Side-chain substitutions in a nanobody against a BrnT family toxin

The target is a bacterial BrnT family toxin: MFEWDENKNQQNLKKHKISFEEAVEIFDGIVFTAIDERYNYGETREISIGAIQGVVIITVVHTERNGNIRIISARKATPKERRQYYDYLARTT

The starting binder is a nanobody (VHH): QLQLVESGGGLVQAGGSMRLSCAASRNIRFFGVGWHRQAPGKQRELVAKILLSRIDYADSVKGRFTISRDNTKNTVYLQMNSLKVEDTAVYYCAARGFTRENYYWGQGTQVTVSS

Here is the predicted structure of the unmutated complex.
Amino acid sequence: MFEWDENKNQQNLKKHKISFEEAVEIFDGIVFTAIDERYNYGETREISIGAIQGVVIITVVHTERNGNIRIISARKATPKERRQYYDYLARTT
Amino acid sequence: QLQLVESGGGLVQAGGSMRLSCAASRNIRFFGVGWHRQAPGKQRELVAKILLSRIDYADSVKGRFTISRDNTKNTVYLQMNSLKVEDTAVYYCAARGFTRENYYWGQGTQVTVSS
Repeated sequence: MFEWDENKNQQNLKKHKISFEEAVEIFDGIVFTAIDERYNYGETREISIGAIQGVVIITVVHTERNGNIRIISARKATPKERRQYYDYLARTT
Repeated sequence: QLQLVESGGGLVQAGGSMRLSCAASRNIRFFGVGWHRQAPGKQRELVAKILLSRIDYADSVKGRFTISRDNTKNTVYLQMNSLKVEDTAVYYCAARGFTRENYYWGQGTQVTVSS
């Protein structure tokens, strides 16, 4: 079960060319997830790296709200994040 | 594809305890995972389910059964305490992802509670 702020979804689509509807597809596949410690958000946030449409590696920031996954942002993965994801895949496949 | 393998079933006396395990072939942290059971001649029923921090139980097992998960082992557990003869059933693990096609079942493990 996924949720998000629709205004944030539209902003993310404009900025990153990725909608949250598209981004949640990573969670049906293999994802590499770590705690997002870049800031003190007042809540636990996580960063997940996965593929959409089988080939595009993206990075999704999310949190948990009442047993739902709340999507906060989504963008294409950096080269470092893609390497992390491919290394993770090699270890799990 | 996701494979689920249940284990831990067997014969136990009424009032006893048993722990079932559901081992997944890959990370299922973002899947809704549930235990279901089917007694002879009855329909399969949900016993417990877990998704992230949300846990739900069937009324018939509240206070006696506990579902938990260990994401480092890709495993979900069902701790069954104060077992009754009516808990006798085949217990199945099921995992549901985001899409309807992303729904998987194990083959089941028998639990038999003798008086």

Residues are numbered sequentially along each chain, not by an antibody scheme. All structures and all effects of sequence changes are computed predictions, not measurements.

The site combines a hydrophobic surface, including target Phe2, Val24, Phe27 and Ile69, with the acidic residues Asp28, Glu46 and Glu64. In the binder's CDR1, Arg26 hydrogen-bonds to the backbone of Asp28, Arg29 forms a salt bridge with Glu46, and Phe30 rests against Phe27, His62 and Ile69. In CDR2, Leu52 lies against Glu64, Gly67 and Ile69, while Ser53 hydrogen-bonds to Glu64. In CDR3, Phe98 meets Phe2, Val24 and Asp28, and both its backbone and binder Asn102 hydrogen-bond to Asp28.

Each step modifies the best design so far, called the template, and is compared with it.

Step 1. L52F and S53T go into CDR2 together, and the variant ranks worse. In the template, Leu52 fits against target Glu64, Gly67 and Ile69, and Ser53 bonds to Glu64 through both backbone and side chain. The variant cannot be placed reliably on the target, so its contacts are unknown. Both substitutions add bulk and may crowd this loop, but neither can be blamed alone. The starting design remains the template.

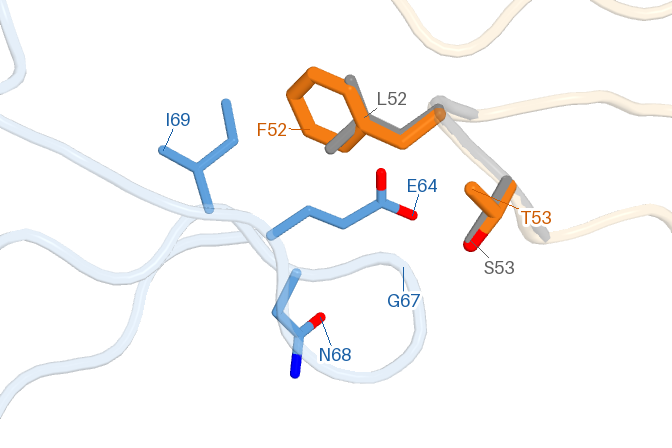
L52F and S53T overlaid on the template's pose near target Glu64, Gly67, Asn68 and Ile69, with old side chains in gray, new ones in orange and target residues in blue. Throughout, dashed lines are the polar contacts of just the one model drawn; the text goes by what most predictions agree on, which may be fewer bonds.

Step 2. With F31I in CDR1 and S53Y in CDR2, predicted affinity falls. Binder Phe31 only grazes target Phe27, whereas Ser53 is hydrogen-bonded to target Glu64. Tyrosine also carries a hydroxyl, but holds it much farther from the backbone, so it may be unable to stand in for serine. No dependable pose emerges to check this, and the loss of the Phe31 ring could matter too.

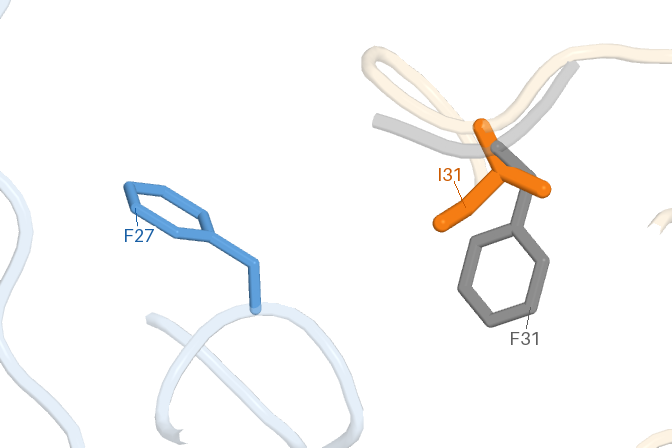
F31I superimposed on the template's pose beside target Phe27.

Step 3. S53Y is now paired with T99R in CDR3, and the result ranks worse. Binder Thr99 has only a glancing contact with target Asp28 in this template, and the variant's placement is too uncertain to show where an arginine would go. The variants lacking Ser53 all rank lower, which suggests that its bonds to target Glu64 are useful, although each carries a second substitution.

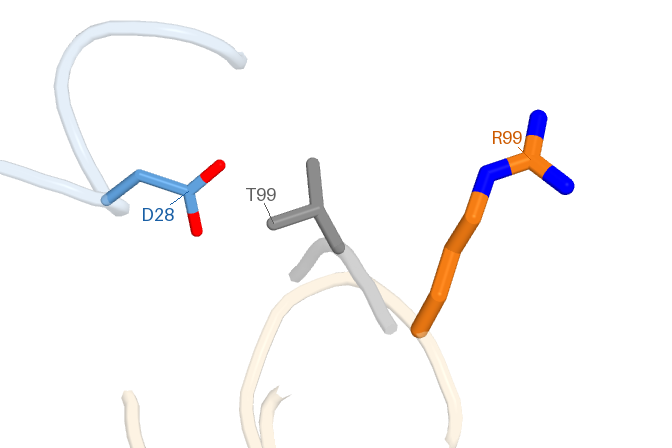
T99R laid onto the template's pose beside target Asp28.

Step 4. R26G, alone in CDR1, lowers predicted affinity. Glycine has no side chain to replace the hydrogen bond from Arg26 to the backbone of target Asp28, and it also lets a loop move more freely. Either effect could contribute, and without a trustworthy model of the complex they cannot be separated. The template is still the starting design.

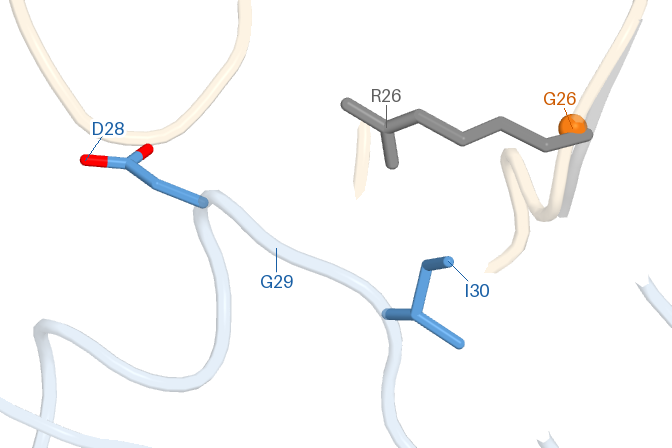
R26G overlaid on the template's pose, with target Asp28, Gly29 and Ile30.

Step 5. F98P changes CDR3, and predicted affinity rises sharply. Phe98 lies against target Phe2, Val24 and Asp28 and makes a backbone hydrogen bond to Asp28. Pro98 gives up that bond and nestles among target Met1, Phe2, Phe27 and Asp28. Other binder residues gain contacts as well: Phe31 with target Asp28, Leu51 with Met1, and Thr99 with Val24. Proline's compact ring restricts the backbone, and it plausibly lets the loop seat closely enough to bring these residues in. This variant becomes the template.

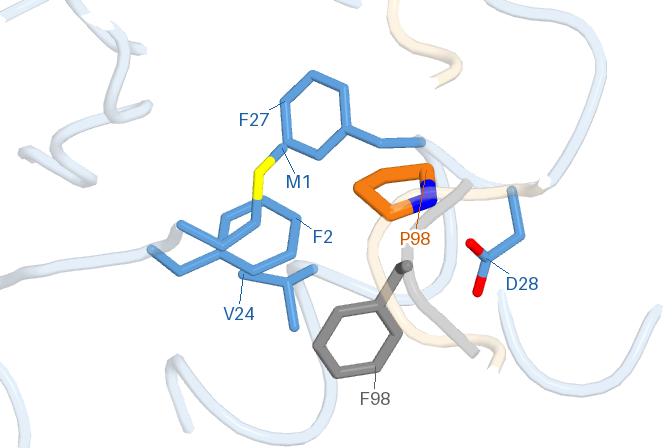
F98P among target Met1, Phe2, Val24, Phe27 and Asp28.

Step 6. L51F and R54K, both in CDR2, give a design that ranks better. Leu51 touches target Met1, while the broader Phe51 spans Met1 and Ile69, hydrophobic side chains well suited to an aromatic ring. In the template, binder Arg54 hydrogen-bonds to target Asn68 and the backbone of Asn66; Lys54 instead leans on Gly67. The added hydrophobic contact is a reasonable explanation, but this step does not separate the substitutions. Both are carried forward.

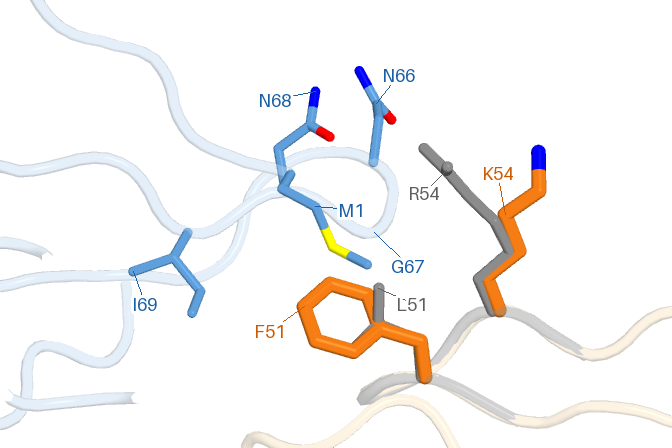
L51F and R54K with target Met1, Asn66, Gly67, Asn68 and Ile69.

Step 7. After F30L in CDR1, predicted affinity falls steeply. The template's Phe30 sits among target Phe27, Val31, His62 and Ile69, and the leucine variant has no reliably modelled position on the target. Leucine is hydrophobic too, but it is smaller and lacks a flat face, so it probably cannot fill this partly aromatic patch. Phe30 stays.

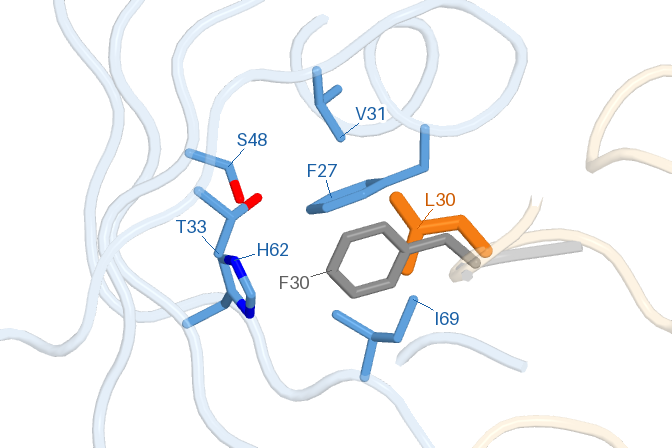
F30L superimposed on the template's pose, with target Phe27, Val31, Thr33, Ser48, His62 and Ile69.

Step 8. G32E adds a side chain in CDR1, and predicted affinity rises. Gly32 has no consistent contact with the target, whereas Glu32 lies against target Met1, which binder Phe51 and Pro98 also touch. No salt bridge appears, so the benefit may come from glutamate's methylene groups helping to enclose the methionine, or from a less flexible backbone. Glu32 joins the template.

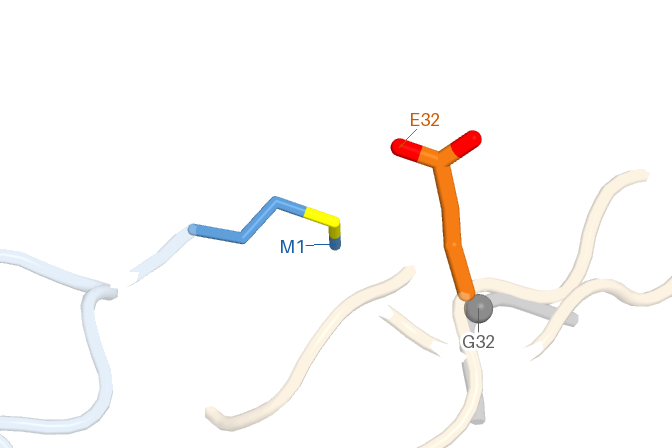
G32E beside target Met1.

Step 9. R26Q in CDR1 and F51L in CDR2 together rank worse. Arg26 now lies along target Gly29 and Ile30 as well as bonding to the Asp28 backbone, and Gln26 retains only Ile30. Leu51 keeps target Met1 but no longer reaches Ile69, and binder Glu32 loses its contact with Met1. With the interface thinned in both places, either substitution could be responsible, and neither is kept.

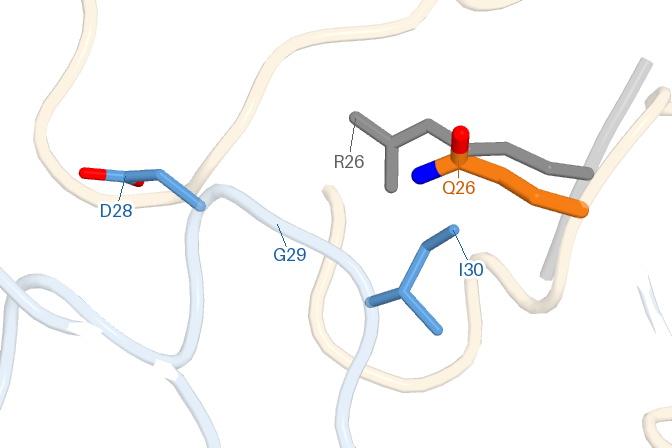
R26Q near target Asp28, Gly29 and Ile30.

Step 10. The same positions take R26T and F51M, and predicted affinity falls. Thr26 makes no lasting contact where Arg26 meets target Asp28, Gly29 and Ile30. Met51 holds on to target Ile69 but loses Met1, as does binder Glu32. Next door, binder Leu52 trades target Asn68 and Ile69 for Gly67. A flexible methionine may bridge this surface less well than a ring, though its effect is mixed with that of Thr26. The template is unchanged.

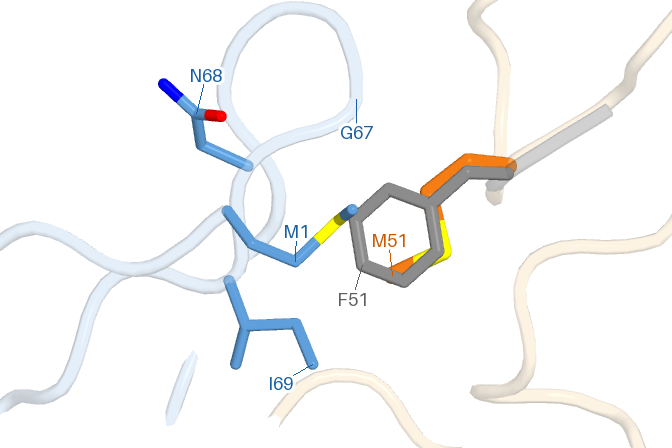
F51M with target Met1, Gly67, Asn68 and Ile69.

Step 11. P98Y puts an aromatic residue in CDR3, and the variant ranks far worse. Tyr98 behaves much like the original phenylalanine, touching target Phe2 and Val24 and bonding to Asp28 through its backbone. It lacks proline's contacts with target Met1 and Phe27. Elsewhere, binder Glu32, Thr99 and Arg100 lose their packing against target Met1, Phe2 and Asp28, respectively, although Arg26 gains a hydrogen bond to the target's Gly29 backbone. A large ring here seems to disturb the fit of the surrounding residues, and Pro98 is retained.

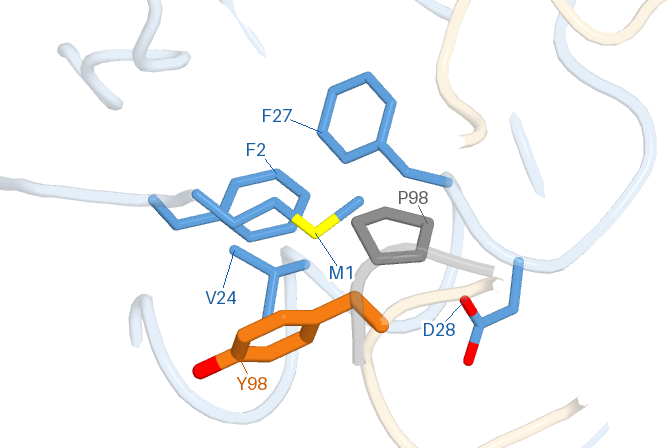
P98Y among target Met1, Phe2, Val24, Phe27 and Asp28.

Step 12. T99R, this time on its own, brings a large fall in predicted affinity. In the current template, Thr99 fits against target Phe2, Val24 and Asp28 and hydrogen-bonds to Asp28 through both backbone and hydroxyl. Arg99 keeps those neighbours and reaches target Glu25, but exchanges the hydrogen bonds for a salt bridge to Asp28. Binder Phe31 and Pro98 lose contact with Asp28, and target Ile69 gains Pro98 while losing Leu52. Complementary charge apparently cannot make up for threonine's close fit, so the template keeps Thr99.

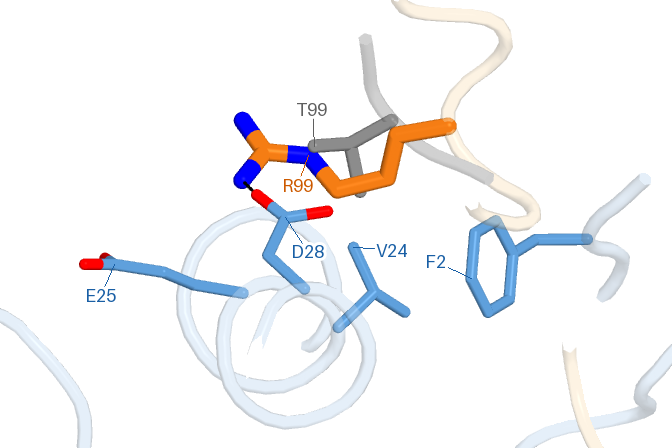
T99R with target Phe2, Val24, Glu25 and Asp28.

Step 13. With T99I, the design ranks far worse. Isoleucine branches like threonine, preserves its packing and its backbone bond to target Asp28, and adds a contact with Glu25. It has no hydroxyl, however, so the side-chain hydrogen bond disappears. Binder Arg100 gains a backbone bond to Asp28, and Arg26 slips off target Gly29. Taken with the arginine result, this suggests that the position needs a short hydrogen-bond donor beside the carboxylate. Thr99 again stays.

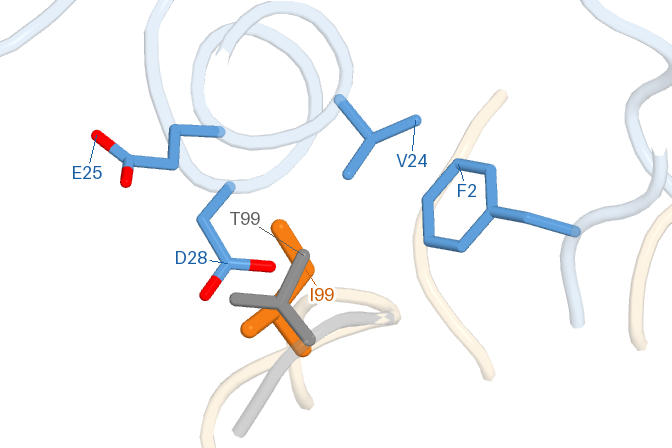
T99I with target Phe2, Val24, Glu25 and Asp28.

Step 14. F51L is made alone, and predicted affinity falls sharply. Where Phe51 spans target Met1 and Ile69, Leu51 merely brushes Met1 and Gly67. Binder Glu32 also loses Met1, and Leu52 loses target Asn68. This isolates the value of Phe51 in the current template, where it appears to support its neighbours' contacts as well as its own. The fall is larger than with R26Q alongside in step 9, a difference the contacts do not clearly explain. Phe51 is kept.

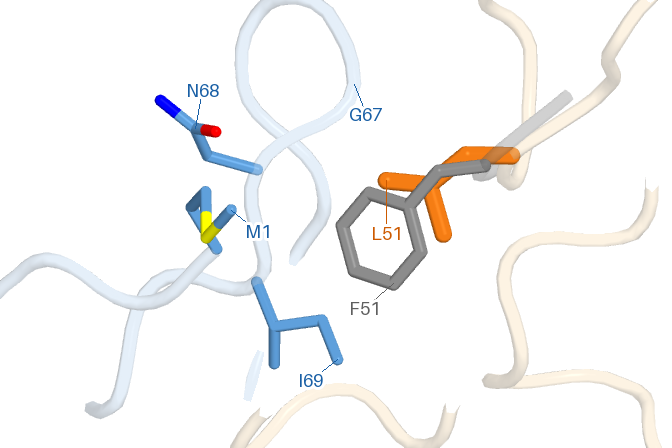
F51L with target Met1, Gly67, Asn68 and Ile69.

Step 15. R29L, in CDR1, ranks worse than the template. Arg29 forms a salt bridge with target Glu46, while the shorter, uncharged Leu29 only skims target Thr33. Binder Asn27 picks up hydrogen bonds to target Tyr88 and the backbone of Val31, but these apparently do not repay the lost charge pair. The arginine remains.

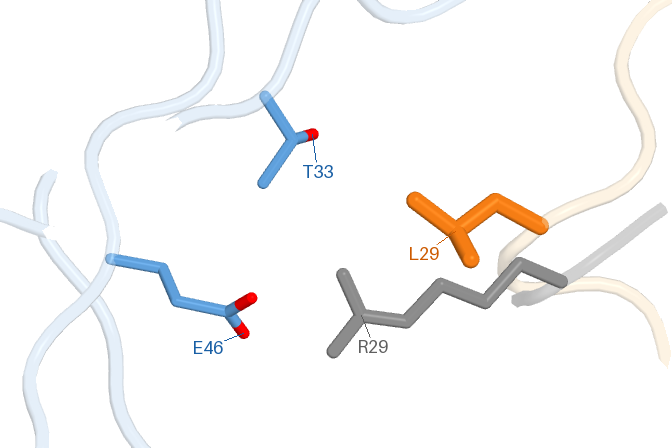
R29L near target Thr33 and Glu46.

Step 16. F51T places a small polar residue in CDR2, and predicted affinity falls. Thr51 reaches neither target Met1 nor Ile69 and makes only a faint contact with Gly67. Binder Glu32 and Pro98 both lose Met1, and Leu52 loses target Asn68. The pattern again suggests that the phenylalanine ring organizes the packing around Met1, although it does not show why threonine costs less than leucine alone. The template stands.

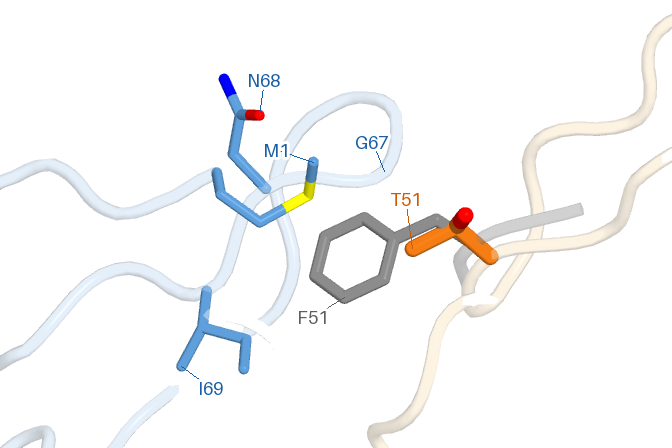
F51T with target Met1, Gly67, Asn68 and Ile69.

Step 17. R26I leaves predicted affinity about the same. Ile26 stays against target Ile30 but gives up arginine's contact with Gly29 and its hydrogen bond to the Asp28 backbone. Meanwhile, binder Lys54 gains a contact with target Gly67 and a hydrogen bond to Asn68. Either the arginine's extra interactions contribute little in this template, or the gains in CDR2 offset them. With no clear advantage, the substitution is not carried forward.

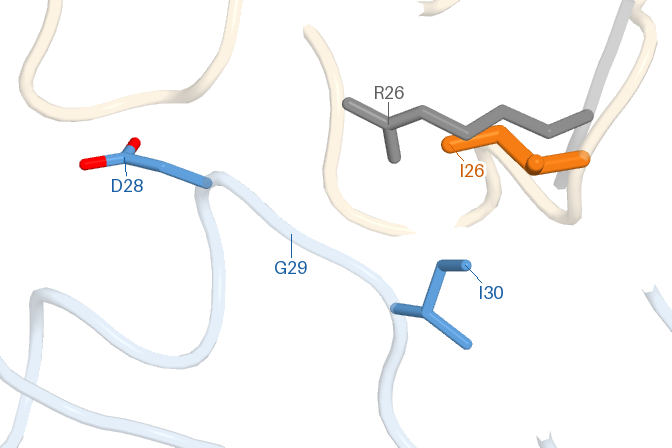
R26I near target Asp28, Gly29 and Ile30.

Step 18. With R26H, the variant ranks roughly level with the template. His26, like isoleucine, touches only target Ile30. Binder Lys54 gains target Gly67, while Leu52 loses Ile69. Quite different side chains thus seem acceptable at position 26, even without the hydrogen bond to the target backbone. The template keeps Arg26.

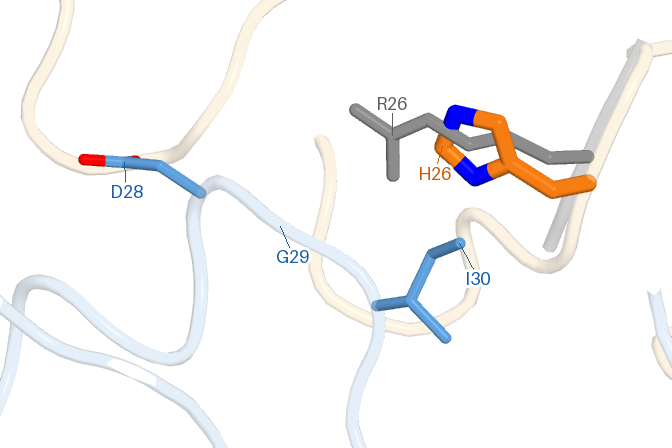
R26H near target Asp28, Gly29 and Ile30.

Step 19. F51E introduces a negative charge in CDR2, and the design ranks far worse. Glu51 hydrogen-bonds to the backbone of target Met1 but loses the ring's packing against Met1 and Ile69. Binder Glu32 and Pro98 also lose Met1, and Arg100 no longer rests on target Asp28. New contacts form from binder Arg26, Leu52 and Pro98 to target Gly29, Gly67 and Ile69, respectively, without rescuing the design. A carboxylate is probably a poor match for this hydrophobic surface, and the substitution is dropped.

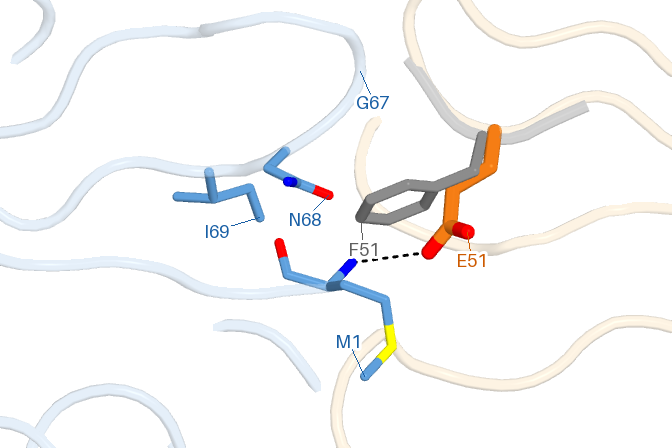
F51E with target Met1, Gly67, Asn68 and Ile69.

The best design overall is the template from step 8, which carries G32E, L51F, R54K and F98P. It ranks far better than the start, and its interface is predicted with confidence.

Its sequence is: QLQLVESGGGLVQAGGSMRLSCAASRNIRFFEVGWHRQAPGKQRELVAKIFLSKIDYADSVKGRFTISRDNTKNTVYLQMNSLKVEDTAVYYCAARGPTRENYYWGQGTQVTVSS

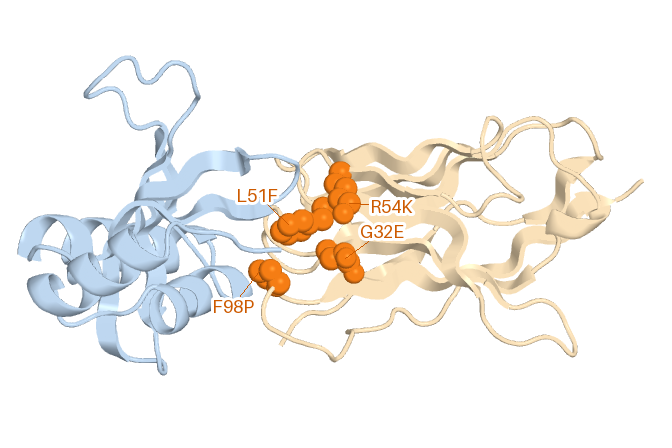
The whole final complex, with the target in pale blue, the binder in pale orange and the side chains from G32E, L51F, R54K and F98P as orange spheres.

Against this target, the predictions favor aromatic rings at binder positions 30 and 51. Phe30 fills the patch formed by target Phe27, Val31, His62 and Ile69, and Phe51 bridges target Met1 and Ile69. At position 98 they favor a compact proline, which joins Phe51 and Glu32 around Met1. The target's acidic residues are best met by well-placed polar partners: the short hydroxyl side chain of Thr99 for Asp28, the positive charge of Arg29 for Glu46 and, on less direct evidence, the small Ser53 for Glu64. Binder Arg100 also forms a salt bridge with Asp28, but neither its contribution nor that of Lys54 is tested separately.

The predictions disfavor leucine at 29 or 30, smaller or acidic residues at 51, large aromatic rings at 98, and arginine or isoleucine at 99. Position 26 is more tolerant, accepting isoleucine or histidine against target Ile30, although glycine there ranks worse in the starting design. Overall, they favor side chains that fit closely around target Met1, Phe27, Asp28 and Ile69 while leaving their neighbours' contacts intact.